Tuning a minibinder against a fungal dihydrofolate reductase

The target was dihydrofolate reductase from Sordariomycetes: MSAVQDGPSSALSHQSSTAMPPPIELTLVVAATRQMGIGKAGTLPWTGLRKEMAYFARVTKRVPASSDPSTKTQNVLIMGRKTWDSIPPNFRPLKDRLNIVISRSHPDHHHHHDADSDDASETTAASVVKLSSLDAVLRYLQARQATTSFSSPAAVKEGQSGIQMGKVFVIGGGEIYAAALRLKEARRVLLTSVQNDFECDTFFPQISEETGWEKQSKEALDAWTGEDVPGGEQEENGTRYEFQMWERK

The starting binder had 70 residues: MSDEELEVDPDILIKFLEDLLKNGIDIDDSESDMFIIDFLESMADELLKSKKYKEKGKKFKELLDEFLES

Co-folded model of the target and the binder:
Amino acid sequence: MSAVQDGPSSALSHQSSTAMPPPIELTLVVAATRQMGIGKAGTLPWTGLRKEMAYFARVTKRVPASSDPSTKTQNVLIMGRKTWDSIPPNFRPLKDRLNIVISRSHPDHHHHHDADSDDASETTAASVVKLSSLDAVLRYLQARQATTSFSSPAAVKEGQSGIQMGKVFVIGGGEIYAAALRLKEARRVLLTSVQNDFECDTFFPQISEETGWEKQSKEALDAWTGEDVPGGEQEENGTRYEFQMWERK
Amino acid sequence: MSDEELEVDPDILIKFLEDLLKNGIDIDDSESDMFIIDFLESMADELLKSKKYKEKGKKFKELLDEFLES
């Protein structure tokens, strides 16, 4: 138990006698119109935003420089099965990040009957984890966070002291975004705000100051991502957009 | 990790990107472009970290930046 002798205060939520891991924070990454449209007919409403797509790769892979060369940090991508299936096989899993795929009822993952189970499956060969729900993902990540220095047999075999869990991203699709936003853990959205109008049939929930979100400065976005993110309006192929970060308490 | 072998031959990666540039910008290809670009960014990172392939990594990165700008 901690040697803090002041006794418990009723105002504190700390009931544990040992240091607890930080709470899991989810950061959603999405490009959306001003009406929060994110898709049309199973694909993007726009085309040709190559620099915007490269932004996704950079911000989701970036890890802070390590002060301990024996410890590696790996960011996490959470996605639904449809998003996973949309990745051409030659390009998945997405490199240098743990890919977590949510699928409640796929027979290949669970062999049926236990749709309410929070089954976790992990293979050391694939950097892919299949889980049945976002709640199961949070439990899995909490458990992995608690076993910091020895969380991976592959890391131990290679003489590393462990793999540290980095940032946790939610990358879609729409049902997964909606589920994540119902959780207190969803503290941040990296939003590419598309200024042009596009016809959409799939939407991201409203994020605004009226719904409890605060738009962050460019300096805060740069500090959080570790990138020099272009400020102001960008334009590609006649589409105008802006990189934004929104946070809630 | 002392393994200098890459999953893909850097010359194949460079040719792939040169072919993309030569064929022009394909602005009608939406979801596959995102994941292809993610892969290309990862390959650039790997090549630039490699002592053996650093110069090819610089060439690859220049081509990738050109592709993203076009």

The binder's second helix lay across a site made of the target's loop around Leu44, its helix from Arg50 to Lys61, and a stretch from Ser86 to Arg97. The site mixed hydrophobic patches with basic side chains. All structures and binding effects here were computed, and none was measured. Each candidate was compared with the baseline, meaning the best design so far.

The first candidate changed binder phenylalanine 35 to asparagine and glutamate 41 to aspartate. The ring had nestled among the target's Ser86, Ile87, Pro88 and Leu94, and the glutamate against Ala54 and Ala57. Predicted binding after these edits was far weaker, and they were dropped. No reliable pose emerged, plausibly because a small polar amide could not fill that hydrophobic patch.

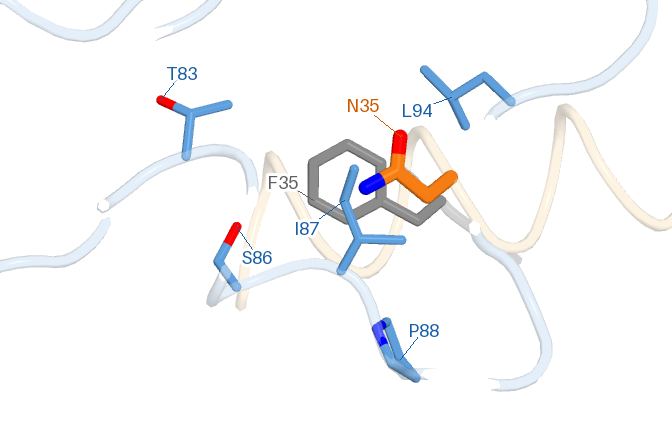
Phenylalanine 35 to asparagine, with the old side chain gray, the new one orange, and target residues including Ile87, Pro88 and Leu94 blue. These views use one predicted model apiece and draw its polar contacts as dashes; the text counts only contacts that most of the models share.

Next came aspartate 33 to tryptophan and leucine 68 to aspartate. The former had touched target Met53, the latter Arg50 and Ala54. This variant's predicted engagement faded, so the baseline stayed. Both replacements only grazed the target, suggesting that lost packing was the cost.

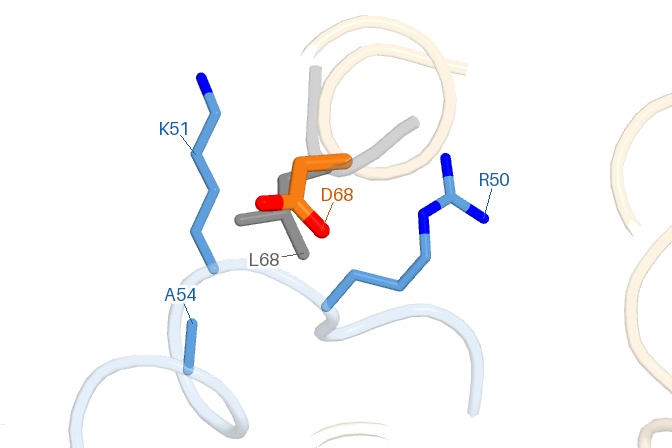
Leucine 68 to aspartate, near target Arg50, Lys51 and Ala54.

Glutamate 31 to methionine was then paired with glutamate 41 to aspartate. Glu31 had skimmed the target's Leu44 loop and Ser86, while Glu41 lay against Ala54 and Ala57. There was reason to expect stronger binding, and this became the baseline. Met31 settled against target Thr43 and Leu44, Asp41 formed salt bridges with Arg58 and Lys61, and binder Asp29 gained a hydrogen bond to Thr43. Either packing or charge pairing could have helped.

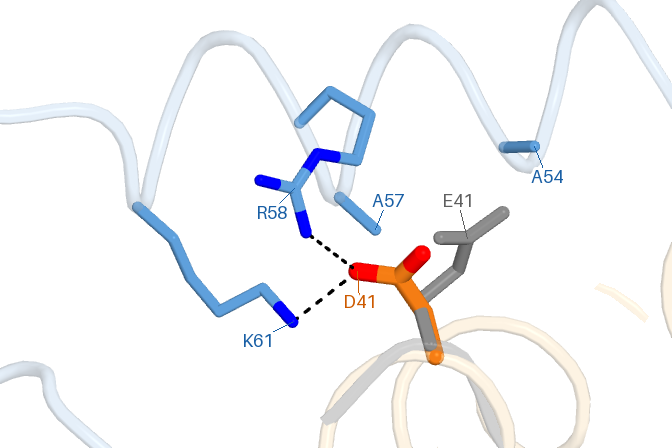
Glutamate 41 to aspartate, near target Ala57, Arg58 and Lys61.

Methionine 31 to histidine came with isoleucine 37 to valine. Met31 had rested on target Thr43 and Leu44, and Ile37 on Arg50, Met53 and Ala54. The edits were predicted to make the binder neither tighter nor looser, and were not kept. His31 added hydrogen bonds to target Thr43 and Ser86, perhaps offsetting the shorter valine's loss of Arg50.

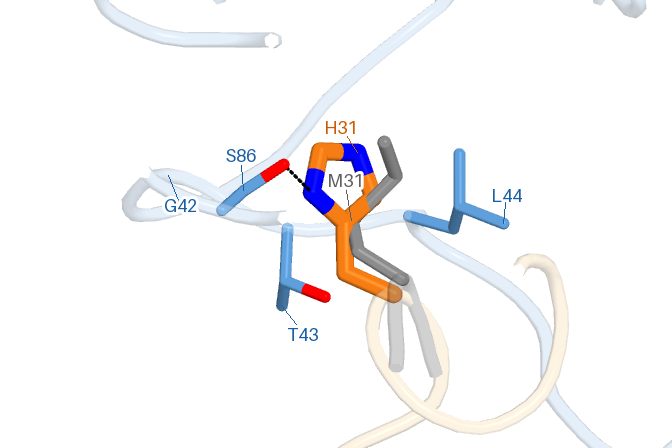
Methionine 31 to histidine, near target Thr43, Leu44 and Ser86.

Another candidate changed methionine 31 to glutamine at the same loop, and isoleucine 36 to valine against target Phe91. Computed binding afterward was about the same, so the baseline stood. Val36 still reached Phe91, and Gln31 traded its packing for a backbone hydrogen bond to Thr43, suggesting that methionine was not essential.

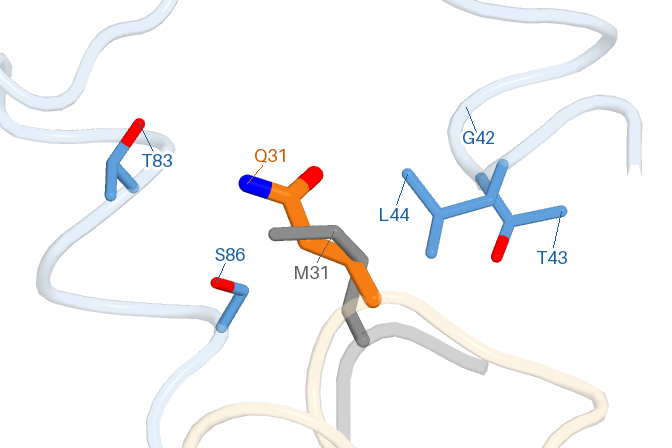
Methionine 31 to glutamine, near target Thr43, Leu44 and Ser86.

Isoleucine 37 to tryptophan and aspartate 41 to leucine followed. Ile37 had met target Arg50, Met53 and Ala54, and Asp41 had paired with Arg58 and Lys61. Modelled engagement faded sharply, and both edits were discarded. Trp37 lost Ala54, Leu41 could form no salt bridges, and binder Asp45 lost Arg58. The bulky indole, the missing negative charge, or both may have been responsible.

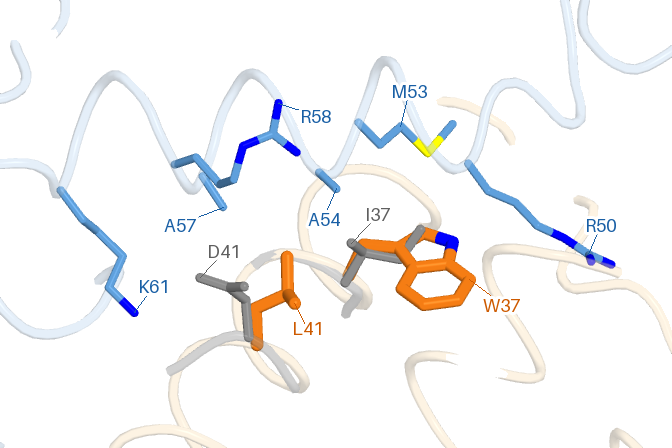
Aspartate 41 to leucine and isoleucine 37 to tryptophan, near target Arg50, Met53, Arg58 and Lys61.

Then came serine 30 to glutamate and serine 32 to alanine. Ser30 had touched target Leu44 and hydrogen-bonded to the Trp46 backbone, while Ser32 brushed Ser86 and Pro88. Stronger binding was expected, and both edits entered the baseline. Glu30 lay along target Leu44 and Thr47, bonded to the Gly48 backbone, and used its own backbone to bond to Thr43. Ala32 picked up Pro88 as binder Phe35 lost it. Glutamate's longer reach plausibly gave a better hold on the loop.

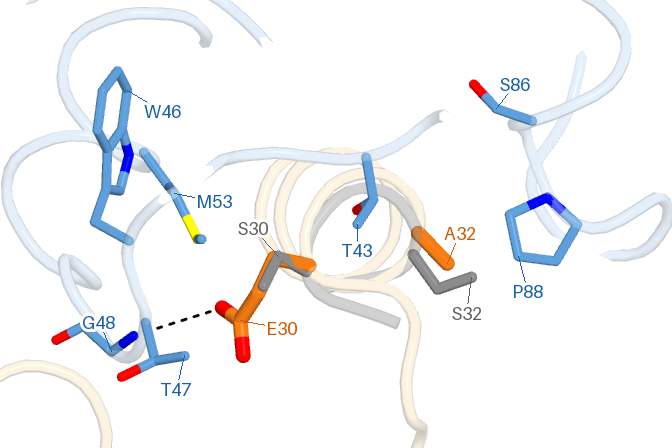
Serine 30 to glutamate and serine 32 to alanine, near target Thr43, Thr47, Gly48 and Pro88.

Isoleucine 25 to methionine accompanied aspartate 33 to asparagine. Ile25 had grazed target Arg50, and Asp33 had leaned on Met53. The pair was predicted to make a tighter binder and was carried forward. Both new residues made only faint contact, while binder Glu30 gained Met53 and Asp38 lost Leu94. These contacts did not clearly explain the gain.

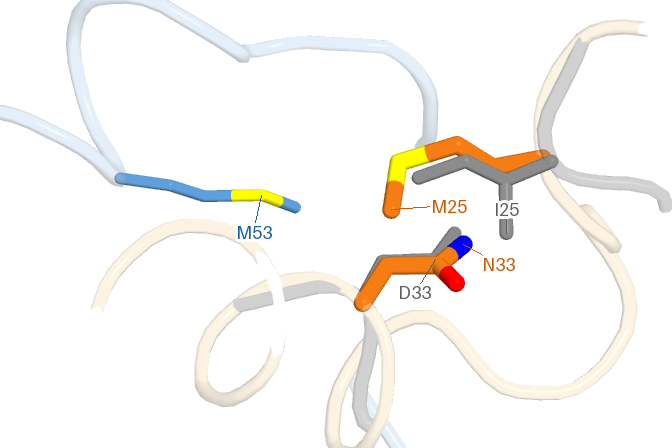
Aspartate 33 to asparagine and isoleucine 25 to methionine, with target Met53.

Leucine 47 to methionine and serine 70 to glutamine came next. Leu47 had no lasting target contact, and Ser70 had hydrogen-bonded to target Arg50. Predicted binding after the edits was about the same, and neither was kept. Met47 stayed off the interface and Gln70 preserved the bond, which probably explained the tie.

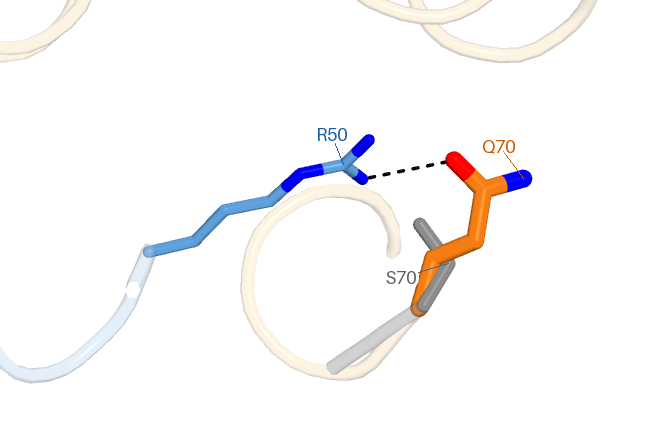
Serine 70 to glutamine, near target Arg50.

Isoleucine 37 to methionine was tried with serine 70 to tryptophan. Both old residues had contacted target Arg50, and Ile37 also Met53 and Ala54. The variant's computed engagement weakened, leaving the baseline in place. Met37 kept the same neighbors, while Trp70 exchanged the hydrogen bond for packing against target Gly48, Arg50 and Asn237. Binder Asp45 also lost its bridge to Arg58. The missing hydrogen bond or methionine's flexibility may have outweighed the added surface.

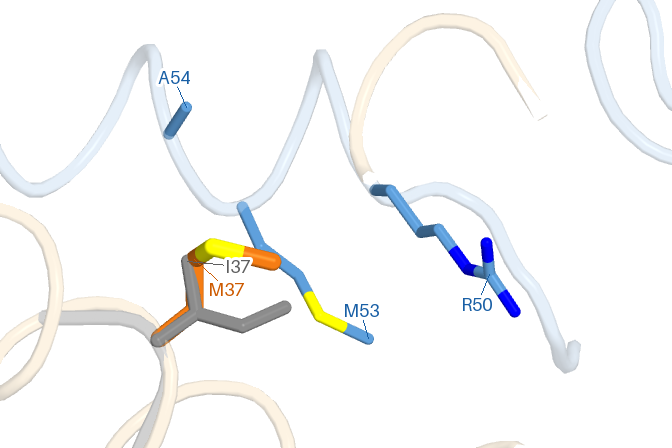
Isoleucine 37 to methionine, near target Arg50, Met53 and Ala54.

Isoleucine 27 to lysine was combined with serine 70 to glutamine. Ile27 had skimmed target Thr47, and Ser70 had bonded to Arg50. There was reason to expect little change in binding, and the baseline held. The replacements reproduced those contacts, and a new one between binder Met31 and target Ser86 apparently added little.

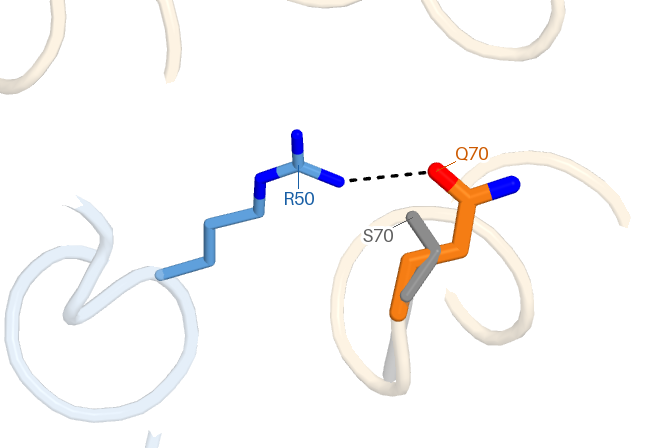
Serine 70 to glutamine, beside target Arg50.

Glutamate 30 to valine and methionine 31 to tyrosine replaced residues that both held target Thr43 and Leu44, with Glu30 also reaching Thr47, Gly48 and Met53. The edits were predicted to make a much looser binder and were dropped. Some packing survived and Tyr31 reached Ser86, but the hydrogen bonds to Thr43 and Gly48 vanished, as did the salt bridges to Arg58. Hydrophobic contact seemingly could not replace that polar network.

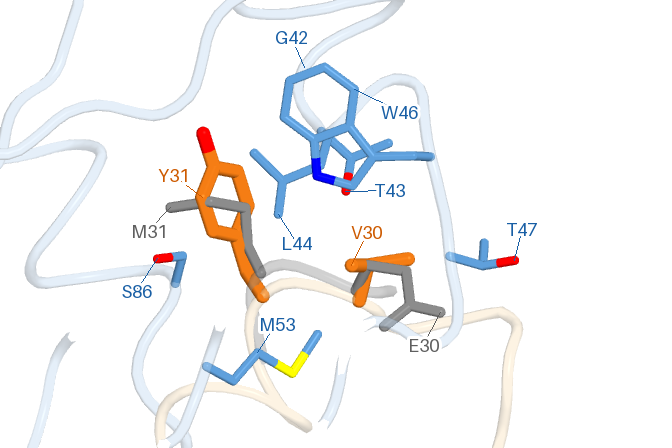
Glutamate 30 to valine and methionine 31 to tyrosine, near target Thr43, Leu44, Thr47 and Ser86.

Methionine 31 to histidine returned alongside glutamate 46 to tryptophan. Met31 had held target Thr43 and Leu44, and Glu46 had sat near the like-charged Asp96. Modelled binding afterward was about the same, so nothing was adopted. His31 swapped Thr43 for a hydrogen bond to Ser86, binder Phe35 lost Ser86, and Trp46 found no stable partner. Removing the repulsion seemed to offer little in this pairing.

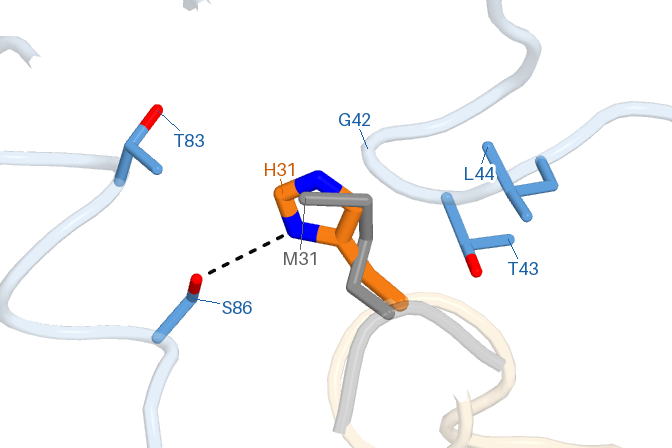
Methionine 31 to histidine, beside target Thr43, Leu44 and Ser86.

Serine 42 to proline came with aspartate 45 to glutamine. Ser42 had hydrogen-bonded to target Lys61 and touched Lys95, while Asp45 had paired with Arg58 and Lys61. Predicted engagement fell steeply, and the candidate was set aside. The pose shifted, Pro42 merely rested against Lys61, Gln45 lost steady contact, and other contacts along the helix broke. Proline probably distorted the helix, and the lost charge may have added to the cost.

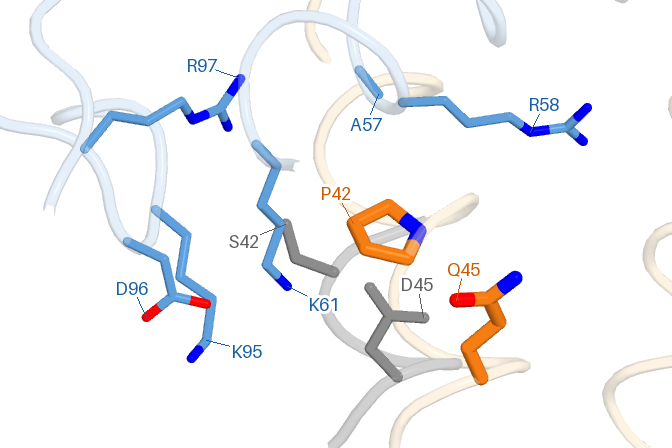
Serine 42 to proline and aspartate 45 to glutamine, near target Arg58, Lys61 and Lys95.

Phenylalanine 39 to tyrosine and phenylalanine 67 to leucine followed. The first ring had lain against target Phe91 and Lys95, the second against Arg50. Binding was expected to be neither stronger nor weaker, and the baseline remained. Tyr39 kept its neighbors. Leu67 retained only the backbone hydrogen bond to Arg50, but binder Met25 closed against that arginine, possibly compensating.

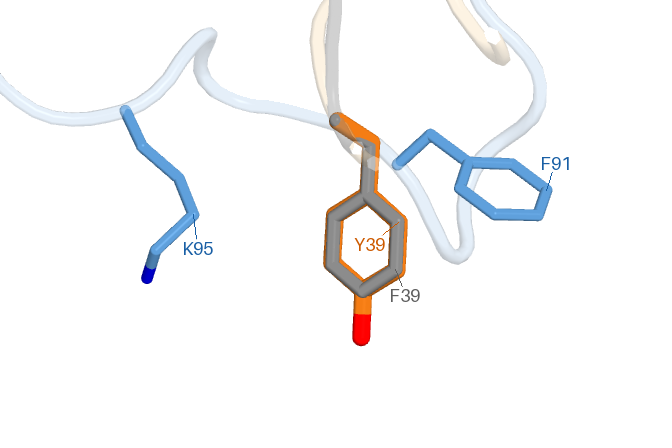
Phenylalanine 39 to tyrosine, near target Phe91 and Lys95.

Glutamate 30 to asparagine was paired with phenylalanine 35 to methionine. Glu30 had spanned the target loop from Thr43 to Gly48, and Phe35 had met Ser86, Ile87 and Leu94. The prediction was a far looser binder, and neither edit was kept. Asn30 touched target Leu44 and bonded to the Trp46 backbone, while binder Met31 lost Thr43 and Leu44. Met35 still occupied the hydrophobic patch. A poorer hold on the loop, the missing ring, or both could have been the cause.

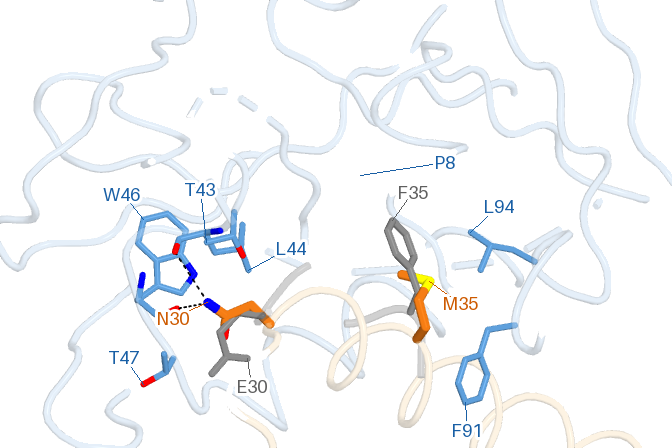
Glutamate 30 to asparagine and phenylalanine 35 to methionine, near target Leu44, Trp46, Phe91 and Leu94.

Aspartate 29 to glutamate accompanied aspartate 41 to glutamate. Asp29 had brushed target Thr43, and Asp41 had touched Ala57 and paired with Arg58 and Lys61. Predicted binding after these edits was about the same, and the baseline was retained. Glu29 still only brushed Thr43, Glu41 returned to Ala54 and Ala57 without salt bridges, and binder Asp45 lost Arg58. Those bridges apparently mattered less than they had seemed to.

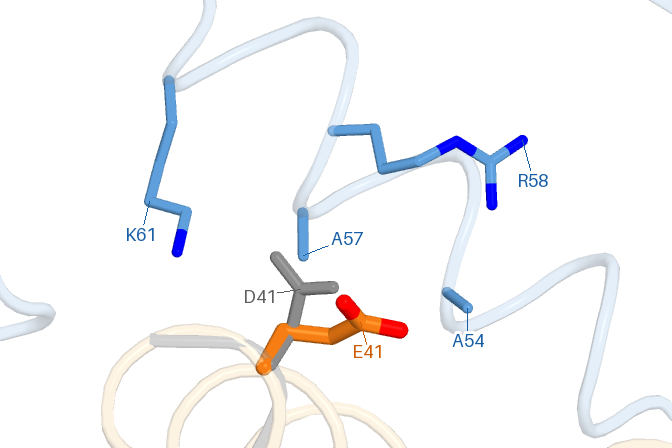
Aspartate 41 to glutamate, near target Ala54, Ala57, Arg58 and Lys61.

The best design overall was: MSDEELEVDPDILIKFLEDLLKNGMDIDDEMANMFIIDFLDSMADELLKSKKYKEKGKKFKELLDEFLES

It carried Met25, Glu30, Met31, Ala32, Asn33 and Asp41. It was predicted to bind far better than the start, with a confidently modelled interface.

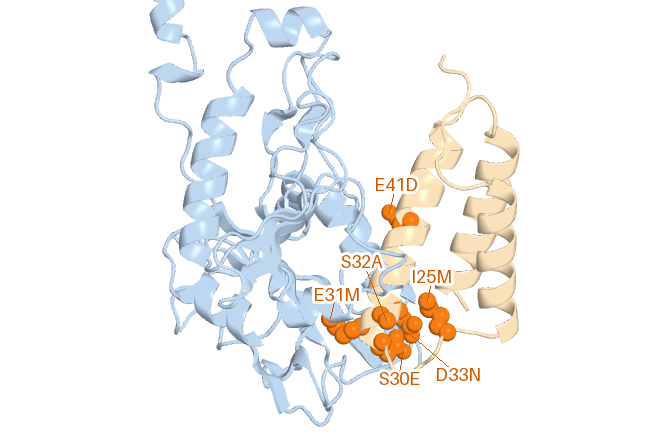
The final complex, with the target pale blue, the binder pale orange, and side chains that differ from the start as orange spheres.

The predictions favored an unbroken binder helix with a hydrophobic center: phenylalanine at 35 against target Ile87 and Leu94, isoleucine or valine at 36 and 37 against Phe91 and Met53 respectively, and an aromatic ring at 39. At the target's Leu44 loop they favored binder Glu30 with its hydrogen bonds, accompanied by Ala32, while position 31 accepted methionine, histidine or glutamine. Acidic residues at binder positions 38, 41 and 45 suited the target's Arg97, Arg58 and Lys61, with either acid tolerated at 41. Near target Arg50, the preference was for leucine at 68 and a hydrogen-bonding serine or glutamine at 70.

The predictions disfavored candidates with proline at 42, valine or asparagine at 30, no ring at 35, tryptophan or methionine at 37, or aspartate at 68. Because every candidate carried paired edits, each of these single-position preferences remained an inference.